The target was an XRE family transcriptional regulator.

Target sequence: MISNLIKNDIERNPRMKRTYQDQDEALEFAMAVVKLRDELGWSQRKLADALGKPQSTIARIENGDSKPNLDTMEAIARVTNKQLKIAYI

Starting antibody Fv sequence: VH: EVQLVQSGAEVKKPGSSVKVSCKASGGTSSDYSVSWVRQAPGQGLEWMGGISRVLGIINYAQKFQGRVTITADESTSTAYMELSSLRSEDTAVYYCARKELTRNGESTISWGQGTLVTVSS VL: NFMLTQPHSVSESPGKTVTISCTRSSGSIGDFYVYWYQQRPGSAPTTVIYRDTERASGVPDRFSGSIDSSSNSASLTISGLKTEDEADYYCQSTDDYTLAKVFGGGTKLTVL

Structure prediction before any mutation:
């Protein structure tokens, strides 16, 4: 979602467009992880334990605070028995 | 804000089948599962099965395996539950429940109004 | 499969606090989320608590959910009890093996 503030910021400084796109991608991944974990019925602690990471790490991913690196994305797919699909569009 | 409207009450004979519908309106496109739950008179809630779009599966409670079929029509935002080989103990109110996740991180679970299915000779 | 055991009924006076327990028979309560539903007579259920502790939209903050790993149980606590809180309450969780959803037997709350 782009608001008038974001549109104006991009027009004044085009490099900000990539920053806003990165935040939106983090949100999309966060929503996918929340849905996946919820449908398994897993707590954040159960997912964190399966990954060998602190629960706070799962909470930050699910809040959309940052997009995790590829290794973390692959680990989530493995422990939930899913496949990670990546495409350039 | 998602409203689930189920099909009307039905009276069925033993041995027949019933198909209950559950249409969503006013919701977002980010729904990710629907469940069917029944409640016999004076009894508690009993999960029958559901569709998980995220897990890519349709899951049935063991008690109903082989008698229940759950489907969805995305073009009409409608889910269906069909229960076959009806018996008198299948007399119950049948509910649908739909999960959605908003972009601000809120999970919502909406319930349909319920559909009374009465099985009697 | 596992069971979720709830008291059949609880009662308390307006303005007081009531706690409804939900004990899981096998598997860890802390590994699988607990949901709480409210059902008034003649009505469909509504969601009160999702994922152990999170209130559904529009639910007053006097409703709270908690988990006690030592007793392998979840609890719904309603403070400042009002007559409108009189309803049946159900907990629900997920089976590790089958991914089936399992409901507790339900608790009738009476506000005296």
């Amino acid at each position: 979602m782009i608001s008038n503030l974001i549109k104006n910021d991009i027009e004044r400084n085009p490099r900000m467009k990539r920053t806003y796109q990165d935040q939106d991608e983090a949100l999309e991944f966060a929503m996918a992880v929340v849905k996946l974990r919820d449908e398994l019925g897993w707590s954040q602690r159960k997912l964190a334990d399966a990954l060998g990471k602190p629960q706070s790490t799962i909470a930050r991913i699910e809040n959309g605070d940052s997009k995790p690196n590829l290794d973390t994305m692959e680990a989530i797919a493995r422990v939930t028995n899913k496949q990670l699909k990546i495409a350039y569009i | 804000e998602v409203q689930l409207v189920q099909s009307g009450a039905e009276v069925k004979k033993p041995g027949s089948s019933v198909k209950v519908s559950c249409k969503a309106s006013g919701g977002t496109s980010s729904d990710y599962s629907v469940s069917w739950v029944r409640q016999a008179p004076g009894q508690g809630l009993e999960w029958m099965g559901g569709i998980s779009r995220v897990l890519g599966i349709i899951n049935y409670a063991q008690k109903f395996q082989g008698r229940v079929t759950i489907t969805a029509d995305e073009s009409t935002s409608t889910a269906y539950m069909e229960l076959s080989s009806l018996r008198s103990e299948d007399t119950a109110v049948y509910y649908c429940a739909r999960k959605e996740l908003t972009r601000n991180g809120e999970s919502t679970i909406s319930w349909g109004q319920g559909t009374l299915v009465t099985v009697s000779s | 499969n596992f069971m979720l055991t709830q008291p059949h009924s609880v009662s308390e006076s307006p303005g007081k606090t009531v706690t409804i327990s939900c004990t899981r028979s096998s598997g860890s309560i802390g590994d699988f989320y607990v949901y709480w539903y409210q059902q008034r007579p003649g009505s469909a259920p509504t969601t009160v608590i999702y994922r152990d502790t999170e209130r559904a939209s529009g639910v007053p903050d006097r409703f709270s959910g908690s988990i006690d790993s030592s007793s392998n149980s979840a609890s719904l606590t309603i403070s400042g009890l009002k007559t409108e809180d009189e309803a049946d309450y159900y907990c629900q969780s997920t089976d590790d093996y089958t991914l089936a959803k399992v409901f507790g037997g339900g608790t009738k709350l009476t506000v005296l």

All structures and effects on binding were computed with a model, not measured.

## Step 1: light Y33N

The swap light Y33N (each chain is numbered sequentially) was expected to enhance affinity greatly. In CDR-L1, tyrosine had hydrogen-bonded to target R37 and lain against W42 and S43. Asparagine kept the backbone hydrogen bond with target G41 and added a bond to the W42 backbone, while light D31 gained one to target S43. The smaller residue probably let the two loops fit more closely. This variant became the baseline.

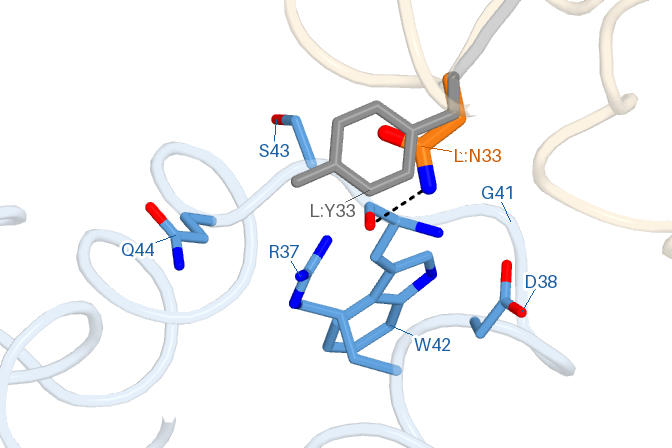
Light Y33N, with the old side chain in gray, the new one in orange, and target R37, D38, G41, W42, S43 and Q44 in blue. Each close-up shows one of several predicted models, with close polar atoms joined by dashes; the text counts only contacts that most of the models share.

## Step 2: heavy R103E + light N33Y

Heavy R103E + light N33Y came out far behind the baseline in the prediction. Heavy position 103, in CDR-H3, only grazed target M31 with either side chain. The restored tyrosine regained target R37 but gave up the W42 backbone bond, and heavy K99 lost its salt bridge to target E39. Given step 1, the tyrosine could account for the drop, leaving the effect of R103E unclear. Neither swap was kept.

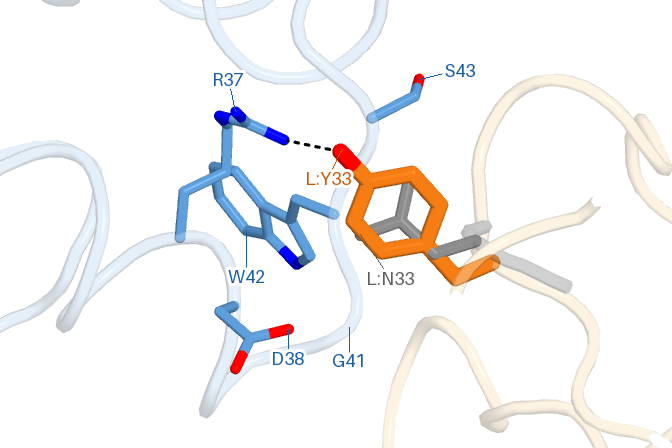
Light N33Y beside target R37, G41, W42 and S43.

## Step 3: heavy S33K + light N33L

The variant with heavy S33K + light N33L was expected to be a much weaker binder and was set aside. In CDR-H1, lysine replaced serine's hydrogen bond to target E39 with salt bridges to D38 and E39, but heavy V54 lost contact with target L36, E39 and K82. The leucine kept the backbone bond with target G41, though not the bond to W42. This step alone could not separate the two effects.

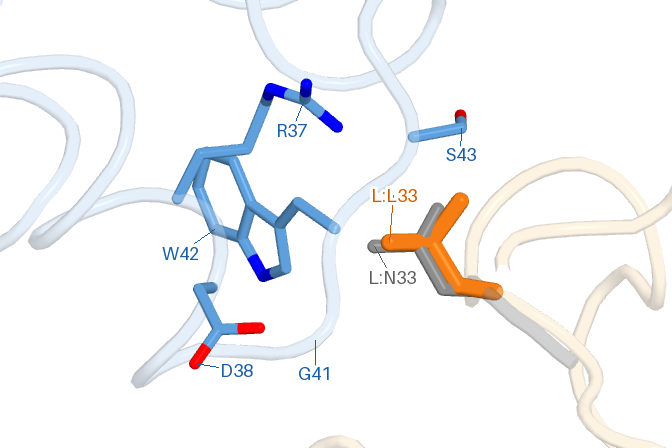
Light N33L with target G41, W42 and S43.

## Step 4: light N33P

Light N33P was expected to hurt binding, so asparagine stayed. Proline rested against target W42 and S43 but made neither of asparagine's hydrogen bonds, and light D31 lost a bond to target S43. Proline has no backbone NH to donate, which probably disrupted the pairing with this target loop.

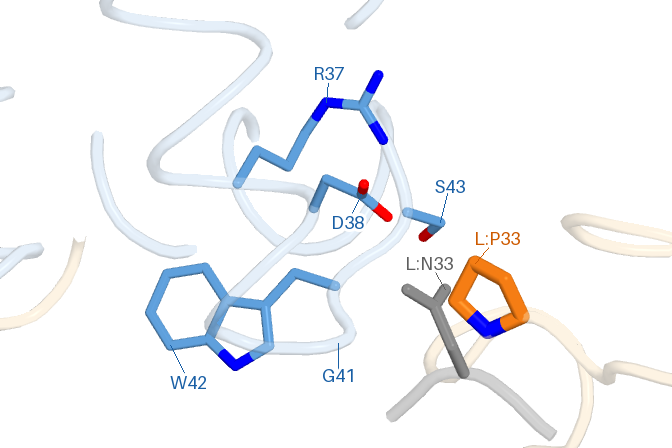
Light N33P facing target G41, W42 and S43.

## Step 5: light D96S

Light D96S, in CDR-L3, came out level with the baseline in the prediction and was not adopted. Aspartate had formed a salt bridge with target K46, whereas serine made no lasting contact. The bridge apparently contributed little.

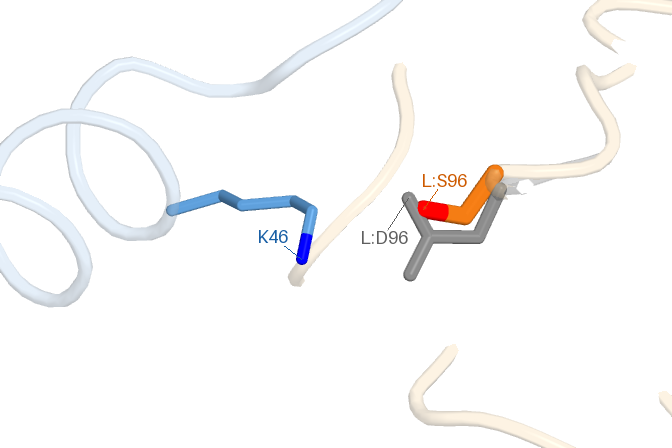
Light D96S near target K46, with the old binder laid onto the new pose.

## Step 6: heavy V54N + heavy L101K

Together, heavy V54N + heavy L101K were expected to reduce affinity sharply. The CDR-H2 valine had packed against target K35, L36 and E39, and the CDR-H3 leucine against target V34 and K35. The variant could not be placed reliably on the target, so its contacts were unknown. Removing two hydrophobic side chains from the face of one helix was a plausible cause, but neither swap could be singled out. Both were dropped.

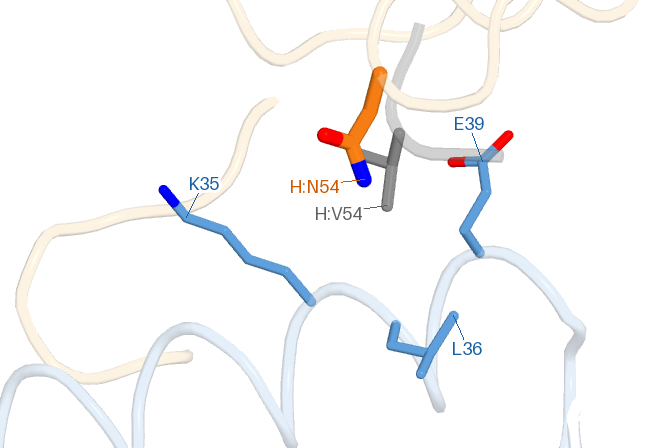
Heavy V54N with target K35, L36 and E39.

## Step 7: heavy V54S

Heavy V54S came out behind in the prediction, and valine was retained. Serine held none of valine's contacts with target K35, L36, E39 and K82. Heavy S33 and S52 also lost their hydrogen bonds to target E39, and heavy L55 left target L40. New contacts elsewhere, including heavy I57 against target E39, did not compensate. Valine's nonpolar branches probably helped seat the surrounding residues on the helix.

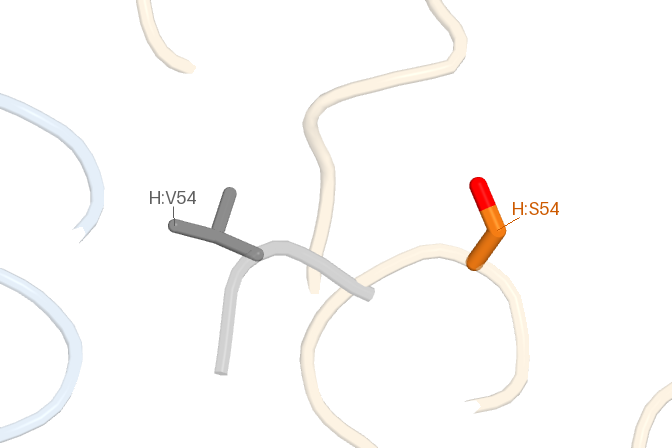
Heavy V54S, with the old binder laid onto the new pose and no target residue close enough to draw.

## Step 8: light N33R

With light N33R, the antibody was expected to be a weaker binder, and the baseline stood. Arginine preserved the backbone bond with target G41 but lost the bond to W42 and brought a positive charge close to target R37. Light D31 again lost a bond to target S43. Both repulsion and side-chain length may have contributed.

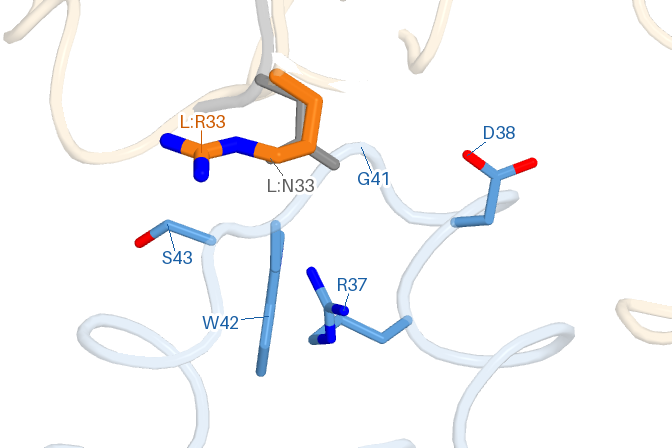
Light N33R among target R37, D38, G41, W42 and S43.

## Step 9: heavy S33K

On its own, heavy S33K was expected to hurt binding severely and was rejected. As in step 3, serine's hydrogen bond gave way to salt bridges with target D38 and E39, while heavy V54 lost its hold on target L36, E39 and K82. The charge suited this acidic patch, but the long side chain seemed to disturb more valuable packing nearby.

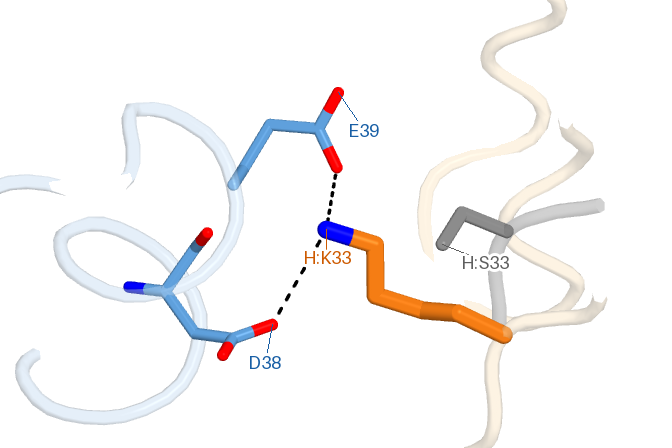
Heavy S33K beside target D38 and E39.

## Step 10: light R51K

Light R51K, in CDR-L2, was expected to leave affinity about the same, and arginine remained. Lysine lost the salt bridge to target D38 and still sat near the like charge of target R37. That bridge therefore appeared dispensable.

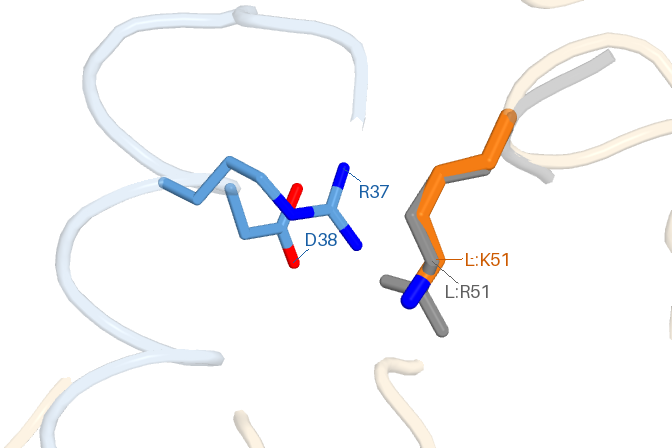
Light R51K next to target R37 and D38.

## Step 11: light F32M

The CDR-L1 swap light F32M was expected to help binding. Methionine kept phenylalanine's packing against target W42 and K46 and also reached G41, while heavy L55 gained a backbone hydrogen bond to target K82. A flexible nonpolar chain may have followed this surface better than a rigid ring. The swap joined light Y33N in the baseline.

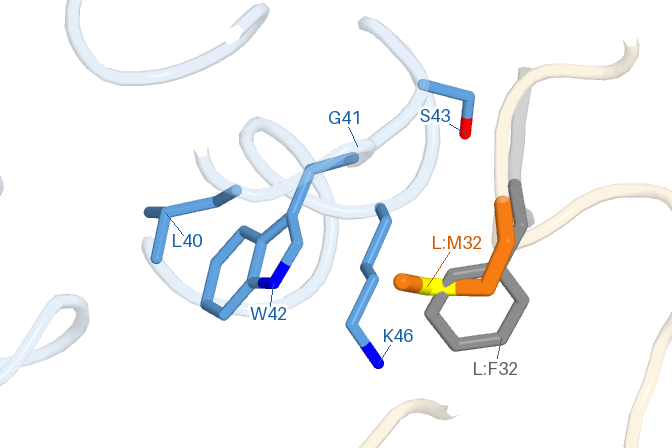
Light F32M with target L40, G41, W42, S43 and K46.

## Step 12: heavy S33F

Heavy S33F came out behind the updated baseline in the prediction and was discarded. Phenylalanine leaned on target E39 but could not replace serine's hydrogen bond to it, and heavy L101 lost contact with target D38. Taken with the lysine result, this suggested a preference for a small polar residue.

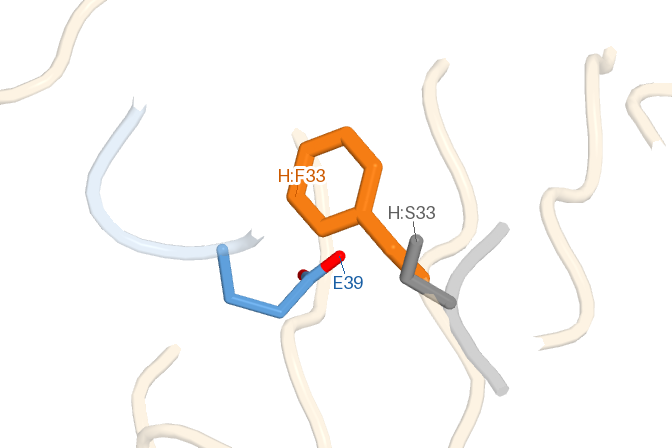
Heavy S33F beside target E39.

## Step 13: light N33L

Light N33L, now made alone, was expected to make little difference to affinity and was not carried forward. Leucine kept the backbone bond with target G41 and traded the W42 hydrogen bond for packing against W42 and S43. Asparagine's polar side chain thus seemed unnecessary, consistent with heavy S33K having driven the loss in step 3.

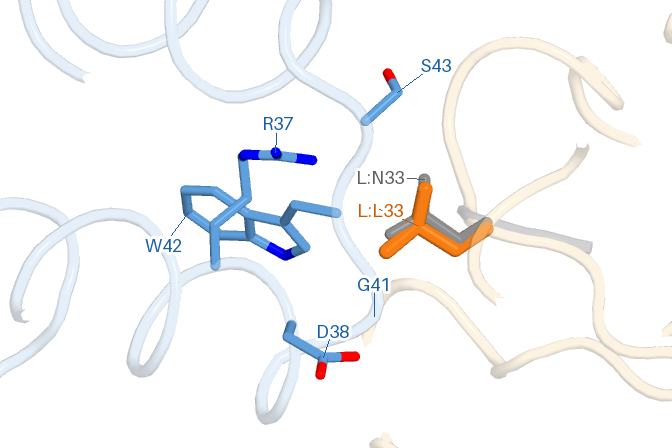
Light N33L near target R37, G41, W42 and S43.

## Step 14: light G30D

In the prediction, light G30D came out roughly even with the baseline, which kept its glycine. This CDR-L1 position retained its backbone hydrogen bond to target S43, and aspartate added packing and a salt bridge with target R45. The contacts did not explain why these additions brought no gain.

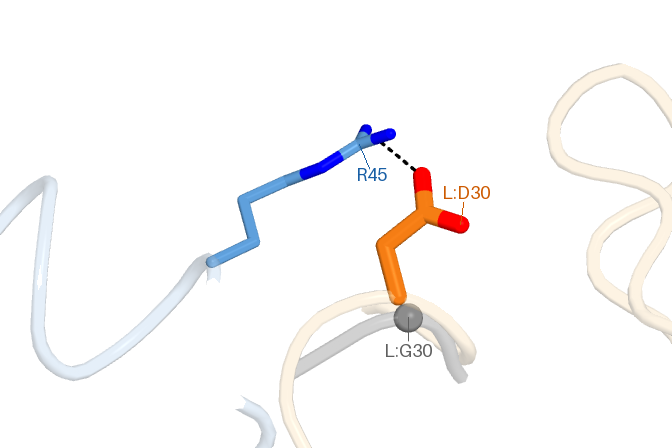
Light G30D with target R45.

## Step 15: light N33D

Light N33D was expected neither to help nor to hurt appreciably, leaving the baseline unchanged. Aspartate maintained the backbone bond with target G41 but not the bond to W42. It formed a salt bridge with target R37 while lying near the negative D38, so attraction and repulsion may have offset each other.

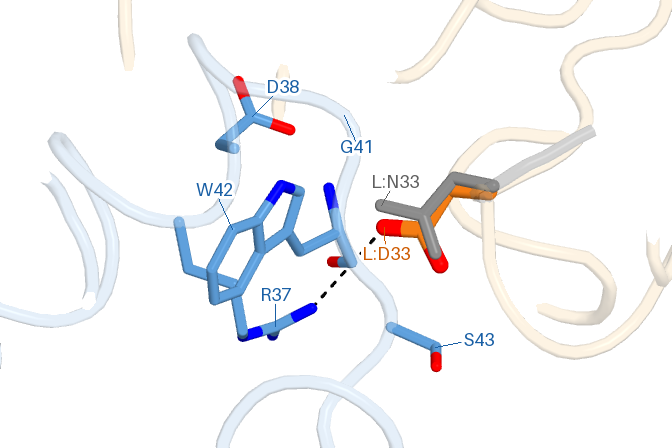
Light N33D alongside target R37, D38 and G41.

## Step 16: heavy G105L + light Y97S

The variant with heavy G105L + light Y97S was expected to be a stronger binder and became the baseline. In CDR-H3, glycine had only brushed target V34, whereas leucine packed against target L27, A30, M31 and N63. Heavy R103 also gained a salt bridge to target E28 and packing on M31. Light position 97, in CDR-L3, had no consistent contact before or after. Covering the largely nonpolar helical patch was a plausible explanation, although neither swap was tested alone.

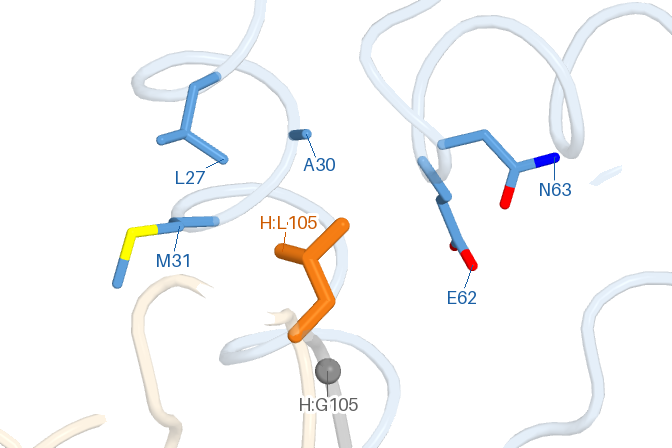
Heavy G105L with target L27, A30, M31, E62 and N63.

## Final design and target preferences

The best design carried light F32M + light Y33N + light Y97S + heavy G105L and came out far ahead of the start in the prediction.

Final sequence: VH: EVQLVQSGAEVKKPGSSVKVSCKASGGTSSDYSVSWVRQAPGQGLEWMGGISRVLGIINYAQKFQGRVTITADESTSTAYMELSSLRSEDTAVYYCARKELTRNLESTISWGQGTLVTVSS VL: NFMLTQPHSVSESPGKTVTISCTRSSGSIGDMNVYWYQQRPGSAPTTVIYRDTERASGVPDRFSGSIDSSSNSASLTISGLKTEDEADYYCQSTDDSTLAKVFGGGTKLTVL

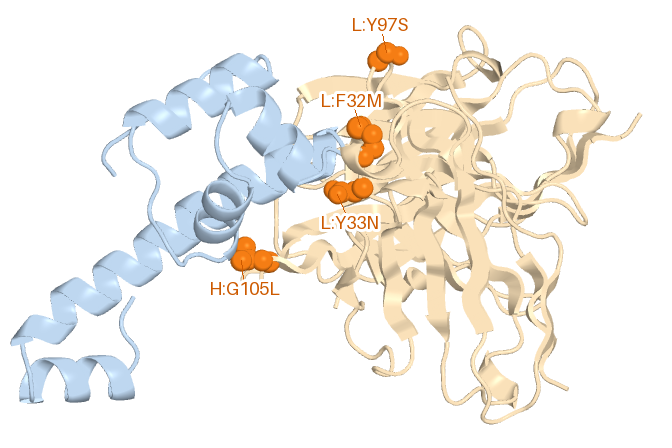
The final complex, with the target in pale blue, the binder in pale orange and the side chains that differ from the start as orange spheres.

The predictions favored a binder that covered the target helix running through D24 to L40 and paired with the G41–S43 loop beyond it. Along the helix, they favored nonpolar side chains, supplied by heavy V54, L101 and probably L105, with a small hydrogen-bonding serine at heavy 33 facing target E39. Heavy S52, heavy K99 and light Y35 also engaged the target's acidic D38–E39 pair, but were never varied. At the loop, the predictions favored methionine over phenylalanine at light 32, and a modestly sized residue at light 33 that could bond through its backbone to target G41. Asparagine, leucine and aspartate served about equally there.

They disfavored tyrosine, arginine or proline at light 33, large side chains at heavy 33, and serine at heavy 54. Gaining or losing a salt bridge at light 30, 51 or 96 changed little, so predicted affinity appeared to depend more on close fit and backbone pairing than on extra charge pairs.